# Reading a nanobody interface with a bacterial macro domain protein

The target is a bacterial macro domain-containing protein: MGENEIFVFGSNVNGYHGGGAARFAMNNFGAVWGNGEGLQGSSYAIPTMEGLDNMQNAVKRFYLFARAHENYKFYVTPIACGIAGYKPEEIAPMFLEIAHLDNVFLPLSFWKVLTDKMLQL

The starting binder is a 124-residue nanobody: QVQLVESGGGLVQAGGSLRLSCAASGRTSRTLIIGWFRQAPGKEREFVAAIVVSHGITYYADSVKGRFTISRDNAKNTVYLQMNSLKPEDTAVYYCAALSVGRTGDKPELVDYWGQGTQVTVSS

Predicted complex (target, then binder):
Amino acid sequence: MGENEIFVFGSNVNGYHGGGAARFAMNNFGAVWGNGEGLQGSSYAIPTMEGLDNMQNAVKRFYLFARAHENYKFYVTPIACGIAGYKPEEIAPMFLEIAHLDNVFLPLSFWKVLTDKMLQL
Amino acid sequence: QVQLVESGGGLVQAGGSLRLSCAASGRTSRTLIIGWFRQAPGKEREFVAAIVVSHGITYYADSVKGRFTISRDNAKNTVYLQMNSLKPEDTAVYYCAALSVGRTGDKPELVDYWGQGTQVTVSS
Repeated sequence: MGENEIFVFGSNVNGYHGGGAARFAMNNFGAVWGNGEGLQGSSYAIPTMEGLDNMQNAVKRFYLFARAHENYKFYVTPIACGIAGYKPEEIAPMFLEIAHLDNVFLPLSFWKVLTDKMLQL
Repeated sequence: QVQLVESGGGLVQAGGSLRLSCAASGRTSRTLIIGWFRQAPGKEREFVAAIVVSHGITYYADSVKGRFTISRDNAKNTVYLQMNSLKPEDTAVYYCAALSVGRTGDKPELVDYWGQGTQVTVSS
């Protein structure tokens, strides 16, 4: 990943980056143990382990951050679809407002959910 | 809020090519996906192709893969469908459609907008 490219991953609120995408972010992109949300190194943590309502609020905060930082490119993992166990169909809709930003790159599994809605037209 | 106008339809011989255009206007900044659908007489409307506005990711129906190409001109808010190797079974009215982010109360939702359609007729 380049200098302004940000790895966006799911975290618990305490920042215990012990597994999955969080451990990968810590090993490769400067994520910080104990930091559960926001920019850290070349990564951005979104809390995903505290329920869907809390996650939706965290995704909205990410939206505001990404919109305010147009010089960064954010590469979003399939947030909450690993260890947290959610399906893309449950999570991808939270990213609707983010999906129109030019500097945010959603995973193919989330785009499939969004494009499937077009197929149902 | 979003208006779509298709153009470029017409009559063409089998094996020929056409390029359809879909010009988007109005409140387009929240449009996520623009695509093409088609409907032949007596058949259900079917998906043809779509493009994600921000990143250019494309999707195609199996029946058109390798023959049709969807593209977008960012500067003009226009999406194109290049149709090559046309077959009589491609004869249909082609509609441009867009999915945009709207709101119902305080919740975001997808809202679809449609053009009026353009006729494509492929003669044998």

Numbering runs sequentially along each chain and follows no antibody scheme. The site is a mostly helical surface near the target's C-terminus. It offers hydrophobic side chains, including L96, F105, W111, M118 and L121, alongside polar and charged ones such as E97, H100, D102 and K117. All three of the nanobody's CDR loops and part of its framework meet this surface.

Every structure and effect described here comes from computation, not experiment. Each round changes the nanobody, starting from the best design so far, and is compared with that design.

## Round 1

S54N with E109V is predicted to strengthen binding. In CDR2, serine only grazes the target, whereas the longer asparagine hydrogen-bonds to the target's D102 and H100 backbone. The binder's R30 also gains a hydrogen bond to H100. Position 109 in CDR3 stays peripheral, so asparagine is the likelier contributor, though it is not tested alone. Both changes are kept.

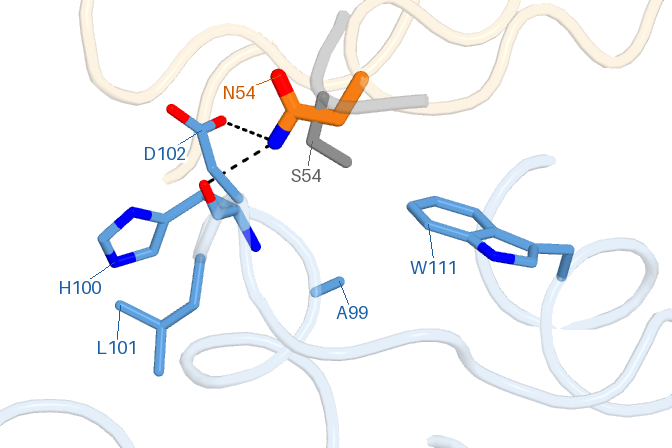
S54N beside the target's H100, L101 and D102, with the old side chain gray, the new one orange and target residues blue. The close-ups each come from a single predicted structure, whose polar contacts are dashed; a bond that most other predictions lack is treated as absent in the text.

## Round 2

I34M underperforms in silico and is dropped. Isoleucine and methionine at this CDR1 position both make only marginal contact with the target's M118, so the contacts do not explain the loss.

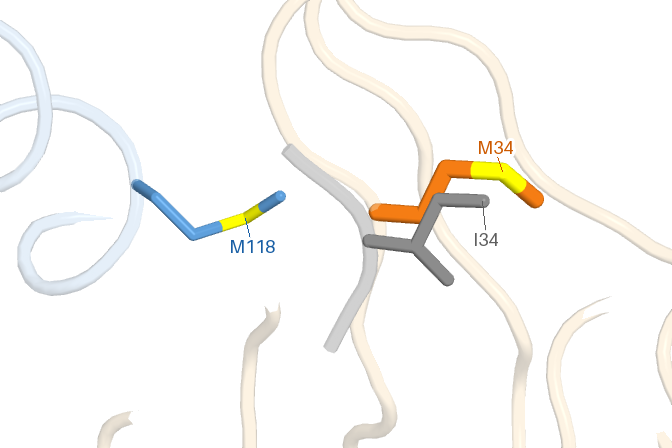
I34M and the target's M118.

## Round 3

With L32Y, the modelled interface improves. Leucine in CDR1 rests against the target's A99 and H100. Tyrosine keeps these contacts, extends to L96 and L114, and hydrogen-bonds to the L114 backbone. A large ring tipped with a hydroxyl appears to suit a hydrophobic patch with an available backbone group. The binder's S29, R30 and H55 gain hydrogen bonds too, and Y32 is carried forward.

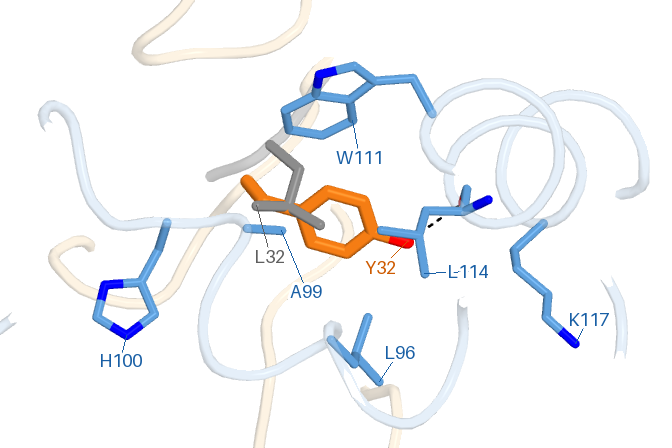
L32Y among the target's L96, A99, H100 and L114.

## Round 4

T31V plus L110T outperforms the best design so far in silico. Position 31 in CDR1 only skims the target's H100, before and after. In CDR3, the shorter threonine gives up most of leucine's contact with the target's L96 and K117. Nothing in these contacts accounts for the gain. Both changes stay.

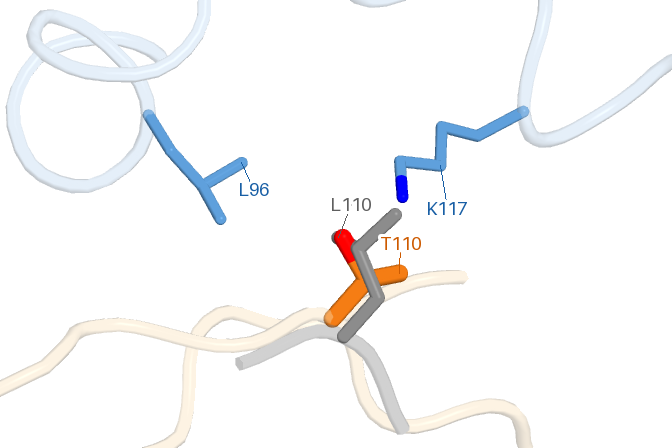
L110T near the target's L96 and K117.

## Round 5

I33A with H55F is predicted to weaken binding sharply, and the complex cannot be placed reliably. In CDR1, alanine removes much of a side chain that lay against the target's T115 and M118. In CDR2, phenylalanine cannot make histidine's hydrogen bonds to the target's L101 and V104 backbone. Whether either loss is responsible is unclear, and the pair is set aside.

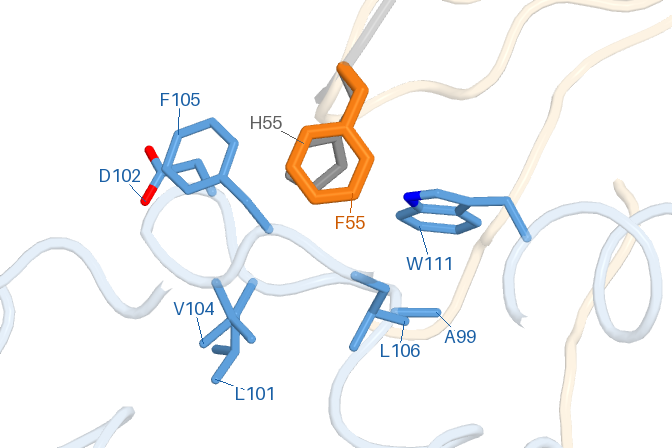
H55F, laid onto the earlier design's pose, near the target's L101, V104, F105 and W111.

## Round 6

I33A and H55F, now joined by D112G, are predicted to strengthen binding. F55 lies against the target's D102, F105 and W111, a largely aromatic setting that plausibly suits its ring. A33 and, in CDR3, G112 retain little contact. The binder's I57 reaches the target's L108, and Y59 moves its hydrogen bond from the target's T115 to the K112 backbone.

Only D112G separates this variant from the last, so it makes the difference in this background. Glycine may let CDR3 settle differently, but the contacts do not show why it helps. All three changes are kept.

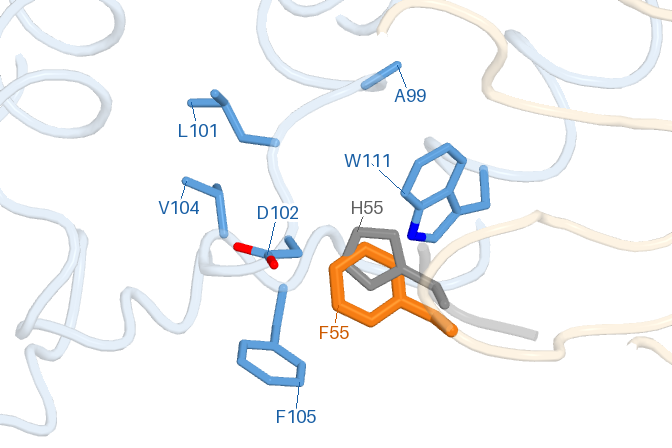
H55F beside the target's D102, F105 and W111.

## Round 7

After Y32I and I57V, the modelled interface deteriorates markedly. Isoleucine at 32 touches the target's A99, H100 and W111, but lacks tyrosine's reach to L96 and L114 and its hydrogen bond. The shorter V57 in CDR2 keeps the target's L108 and loses W111. Either loss could matter, and neither change is retained.

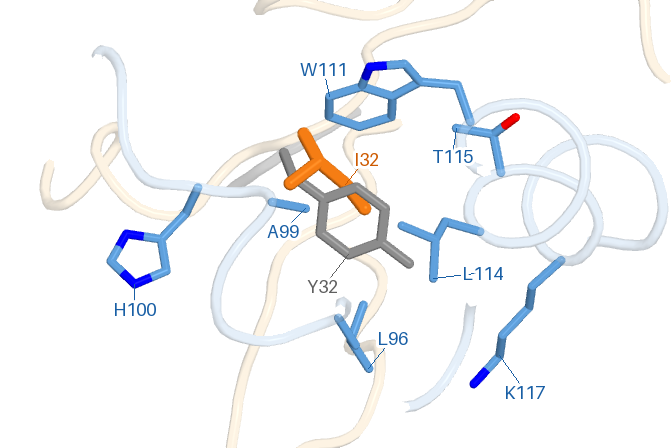
Y32I among the target's L96, A99, H100, W111 and L114.

## Round 8

G35I with V101I underperforms badly in silico, leaving no trustworthy pose. G35 in CDR1 lies at the fringe of the target's M118, while V101 in CDR3 fits against the target's L96, E97 and H100. Both changes add bulk, so crowding is a possible cause. They are discarded.

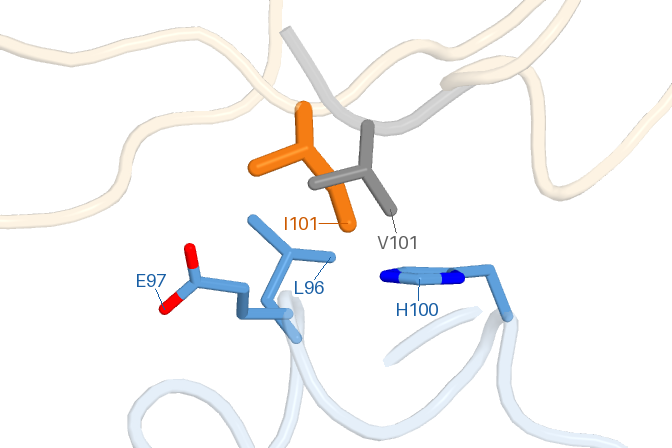
V101I near the target's L96, E97 and H100.

## Round 9

N54Y and A97Y together are predicted to weaken binding greatly and are dropped. Y54 leans on the target's H100 but forfeits asparagine's hydrogen bonds to the H100 and L101 backbone. Y97 in CDR3 gains contact with the target's M118, while the binder's W114 loses L121 and Y59 loses its hydrogen bond. The added rings seem to cost more than they supply.

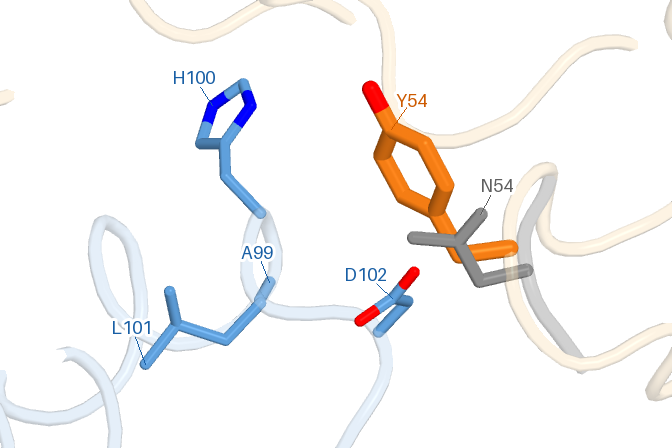
N54Y beside the target's H100, L101 and D102.

## Round 10

With A33F and G35F, the modelled interface deteriorates so severely that no dependable pose emerges. Both small CDR1 residues sit near the target's M118. Position 33 accommodated isoleucine earlier, but two phenyl rings may be more than this space can hold. Neither is kept.

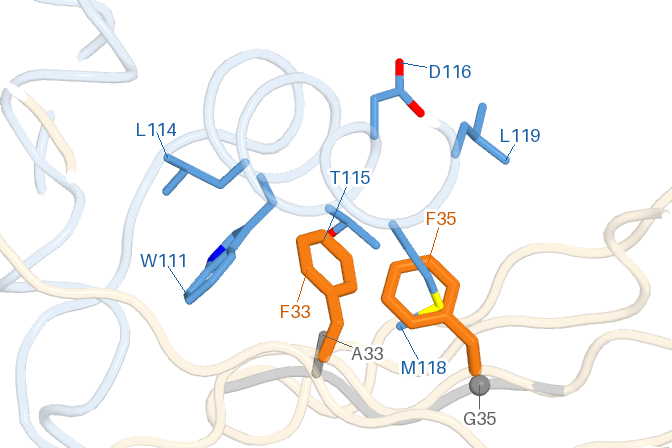
A33F and G35F, laid onto the earlier design's pose, near the target's T115, M118 and L119.

## Round 11

Y59E with P108F underperforms by a wide margin in silico. Glutamate in CDR2 loses tyrosine's contact with the target's T115 and its hydrogen bond to the K112 backbone, and hardly engages that lysine despite the opposite charge. F108 still meets the target's E97, but the binder's R103 loses its salt bridge there, perhaps because proline helped shape CDR3. Both are dropped.

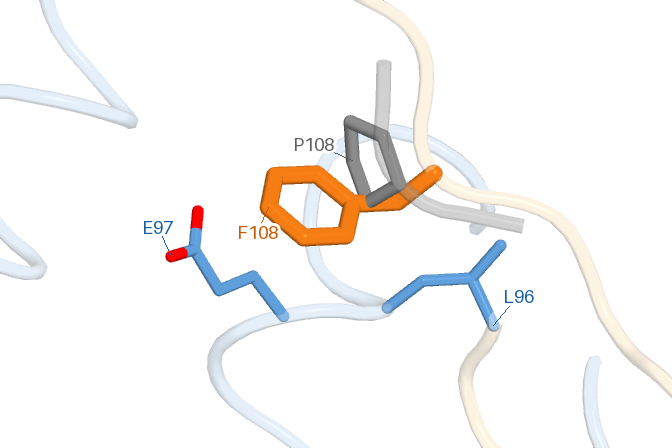
P108F beside the target's L96 and E97.

## Round 12

V52F plus P108W is predicted to weaken binding drastically, with no reliable placement. V52 in CDR2 already meets the target's W111, and P108 meets E97. Large aromatics may overfill these sites, though their separate effects are unknown. The pair is discarded.

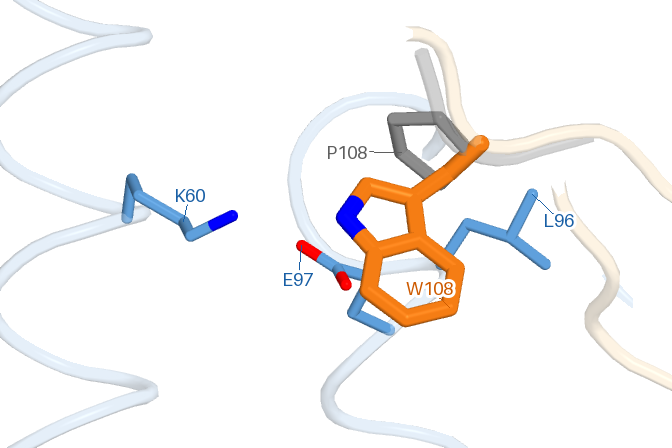
P108W, laid onto the earlier design's pose, near the target's K60, L96 and E97.

## Round 13

L99R alone makes the modelled interface deteriorate sharply, and no credible pose remains. This CDR3 leucine nestles among the target's T115, K117, M118 and L121. Arginine would put a long, positive side chain into a largely hydrophobic spot beside a lysine, probably a poor match in both shape and charge. Leucine stays.

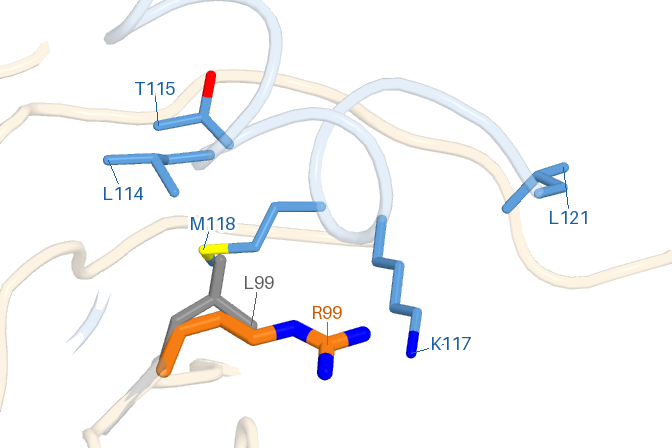
L99R among the target's T115, K117, M118 and L121.

## Round 14

Y32L with F55R falls far behind in silico. Returning to leucine removes the hydrogen bond to the target's L114, as isoleucine did. R55 keeps contact with the target's F105 and W111 and bonds to the L106 backbone, but the binder's N54 and Y59 each lose a hydrogen bond. The result fits a preference for tyrosine at 32, although R55 may contribute. Neither is kept.

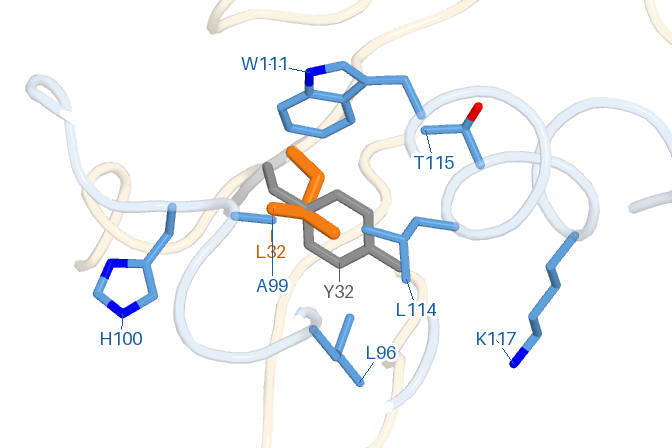
Y32L among the target's L96, A99, H100 and L114.

## Round 15

I34T with N54R leaves predicted binding about the same. T34 remains at the edge of the target's M118. R54 keeps a hydrogen bond to the target's H100 backbone, loses that to L101 and forms a salt bridge with D102, possibly an even trade. The best design so far stands.

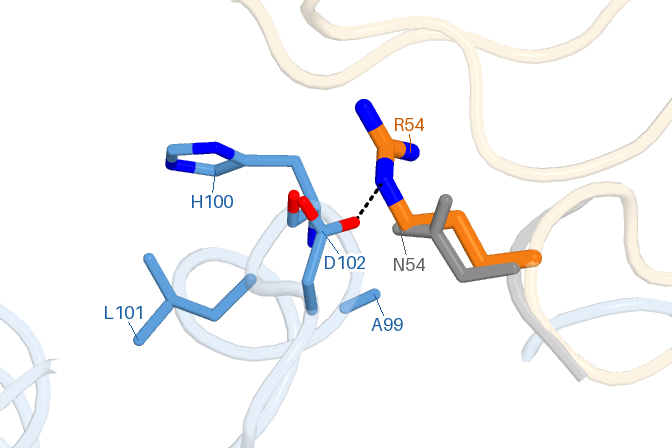
N54R beside the target's H100, L101 and D102.

## Round 16

L99Y is predicted to weaken binding substantially. Tyrosine retains the target's M118 and L121 and adds a hydrogen bond to the M118 backbone, but loses T115 and K117. The binder's V101 and T110 also lose contacts. With the arginine result, this suggests that the site favors leucine's compact, nonpolar shape, and leucine stays.

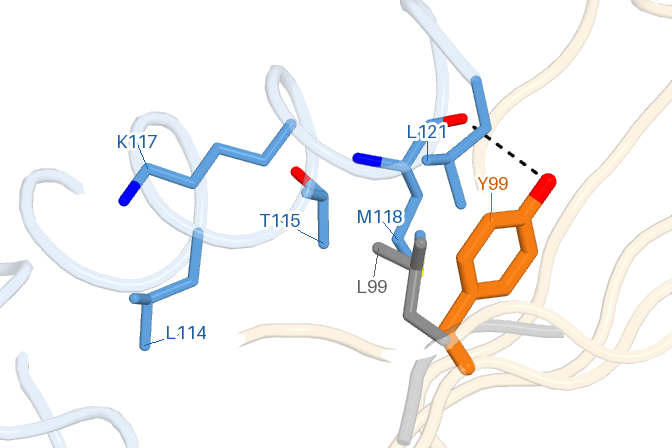
L99Y among the target's T115, K117, M118 and L121.

## Round 17

R30A, V52L and A97V together underperform heavily in silico, and the pose is uncertain. Alanine in CDR1 cannot make arginine's hydrogen bond to the target's H100. The other changes add bulk near the target's W111 and M118, respectively. The cause cannot be narrowed down, and all three are dropped.

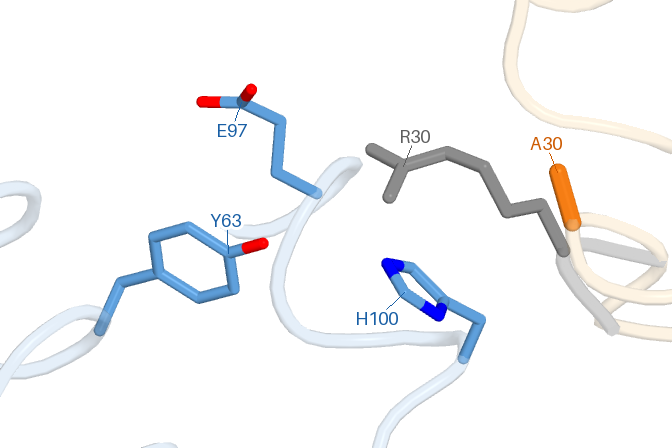
R30A near the target's Y63, E97 and H100.

## The final design

The best design overall comes from round 6 and carries T31V, L32Y, I33A, S54N, H55F, E109V, L110T and D112G. Its interface is modelled with confidence, and it is predicted to bind far more strongly than the starting nanobody.

Its sequence is: QVQLVESGGGLVQAGGSLRLSCAASGRTSRVYAIGWFRQAPGKEREFVAAIVVNFGITYYADSVKGRFTISRDNAKNTVYLQMNSLKPEDTAVYYCAALSVGRTGDKPVTVGYWGQGTQVTVSS

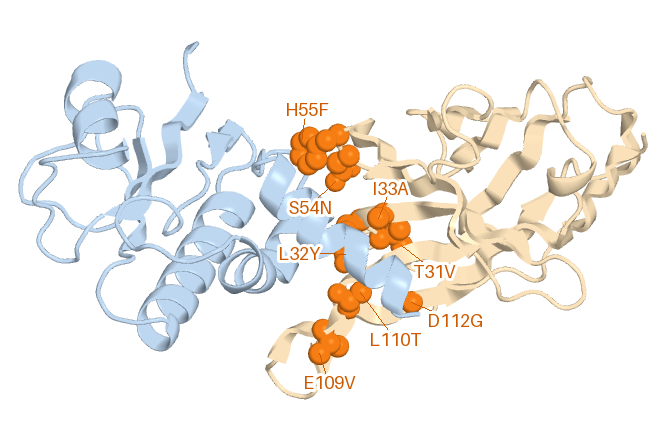
The final complex, with the target pale blue, the binder pale orange and side chains that differ from the start as orange spheres.

## What this target wants from a binder

The clearest preferences in the predictions are at binder positions 32 and 99. They favor tyrosine at 32, spanning the target's L96, A99 and L114 while bonding to the backbone, and leucine at 99, fitted among the target's T115, K117, M118 and L121.

Other preferences rest on combined changes and are less certain. Position 54 appears to need a hydrogen-bond donor for the target's H100 backbone, either asparagine or possibly arginine. The binder's V52, F55 and I57 provide a hydrophobic cover for the target's W111, and Y59 lies along its K112 and T115. On the polar side, R30 bonds to the target's H100 and R103 pairs with E97, supported by the binder's compact V101 and P108. Framework residues F37, F47 and W114 cover the target's M118, L119 and L121.

The predictions favor glycine at binder position 112 when A33 and F55 are present. They disfavor arginine or tyrosine at 99, methionine at 34, aliphatic replacements for Y32, and the tested combinations that add bulk at 35, 52, 97 or 108. A new contact seems to be of little value when it displaces those already holding the interface together.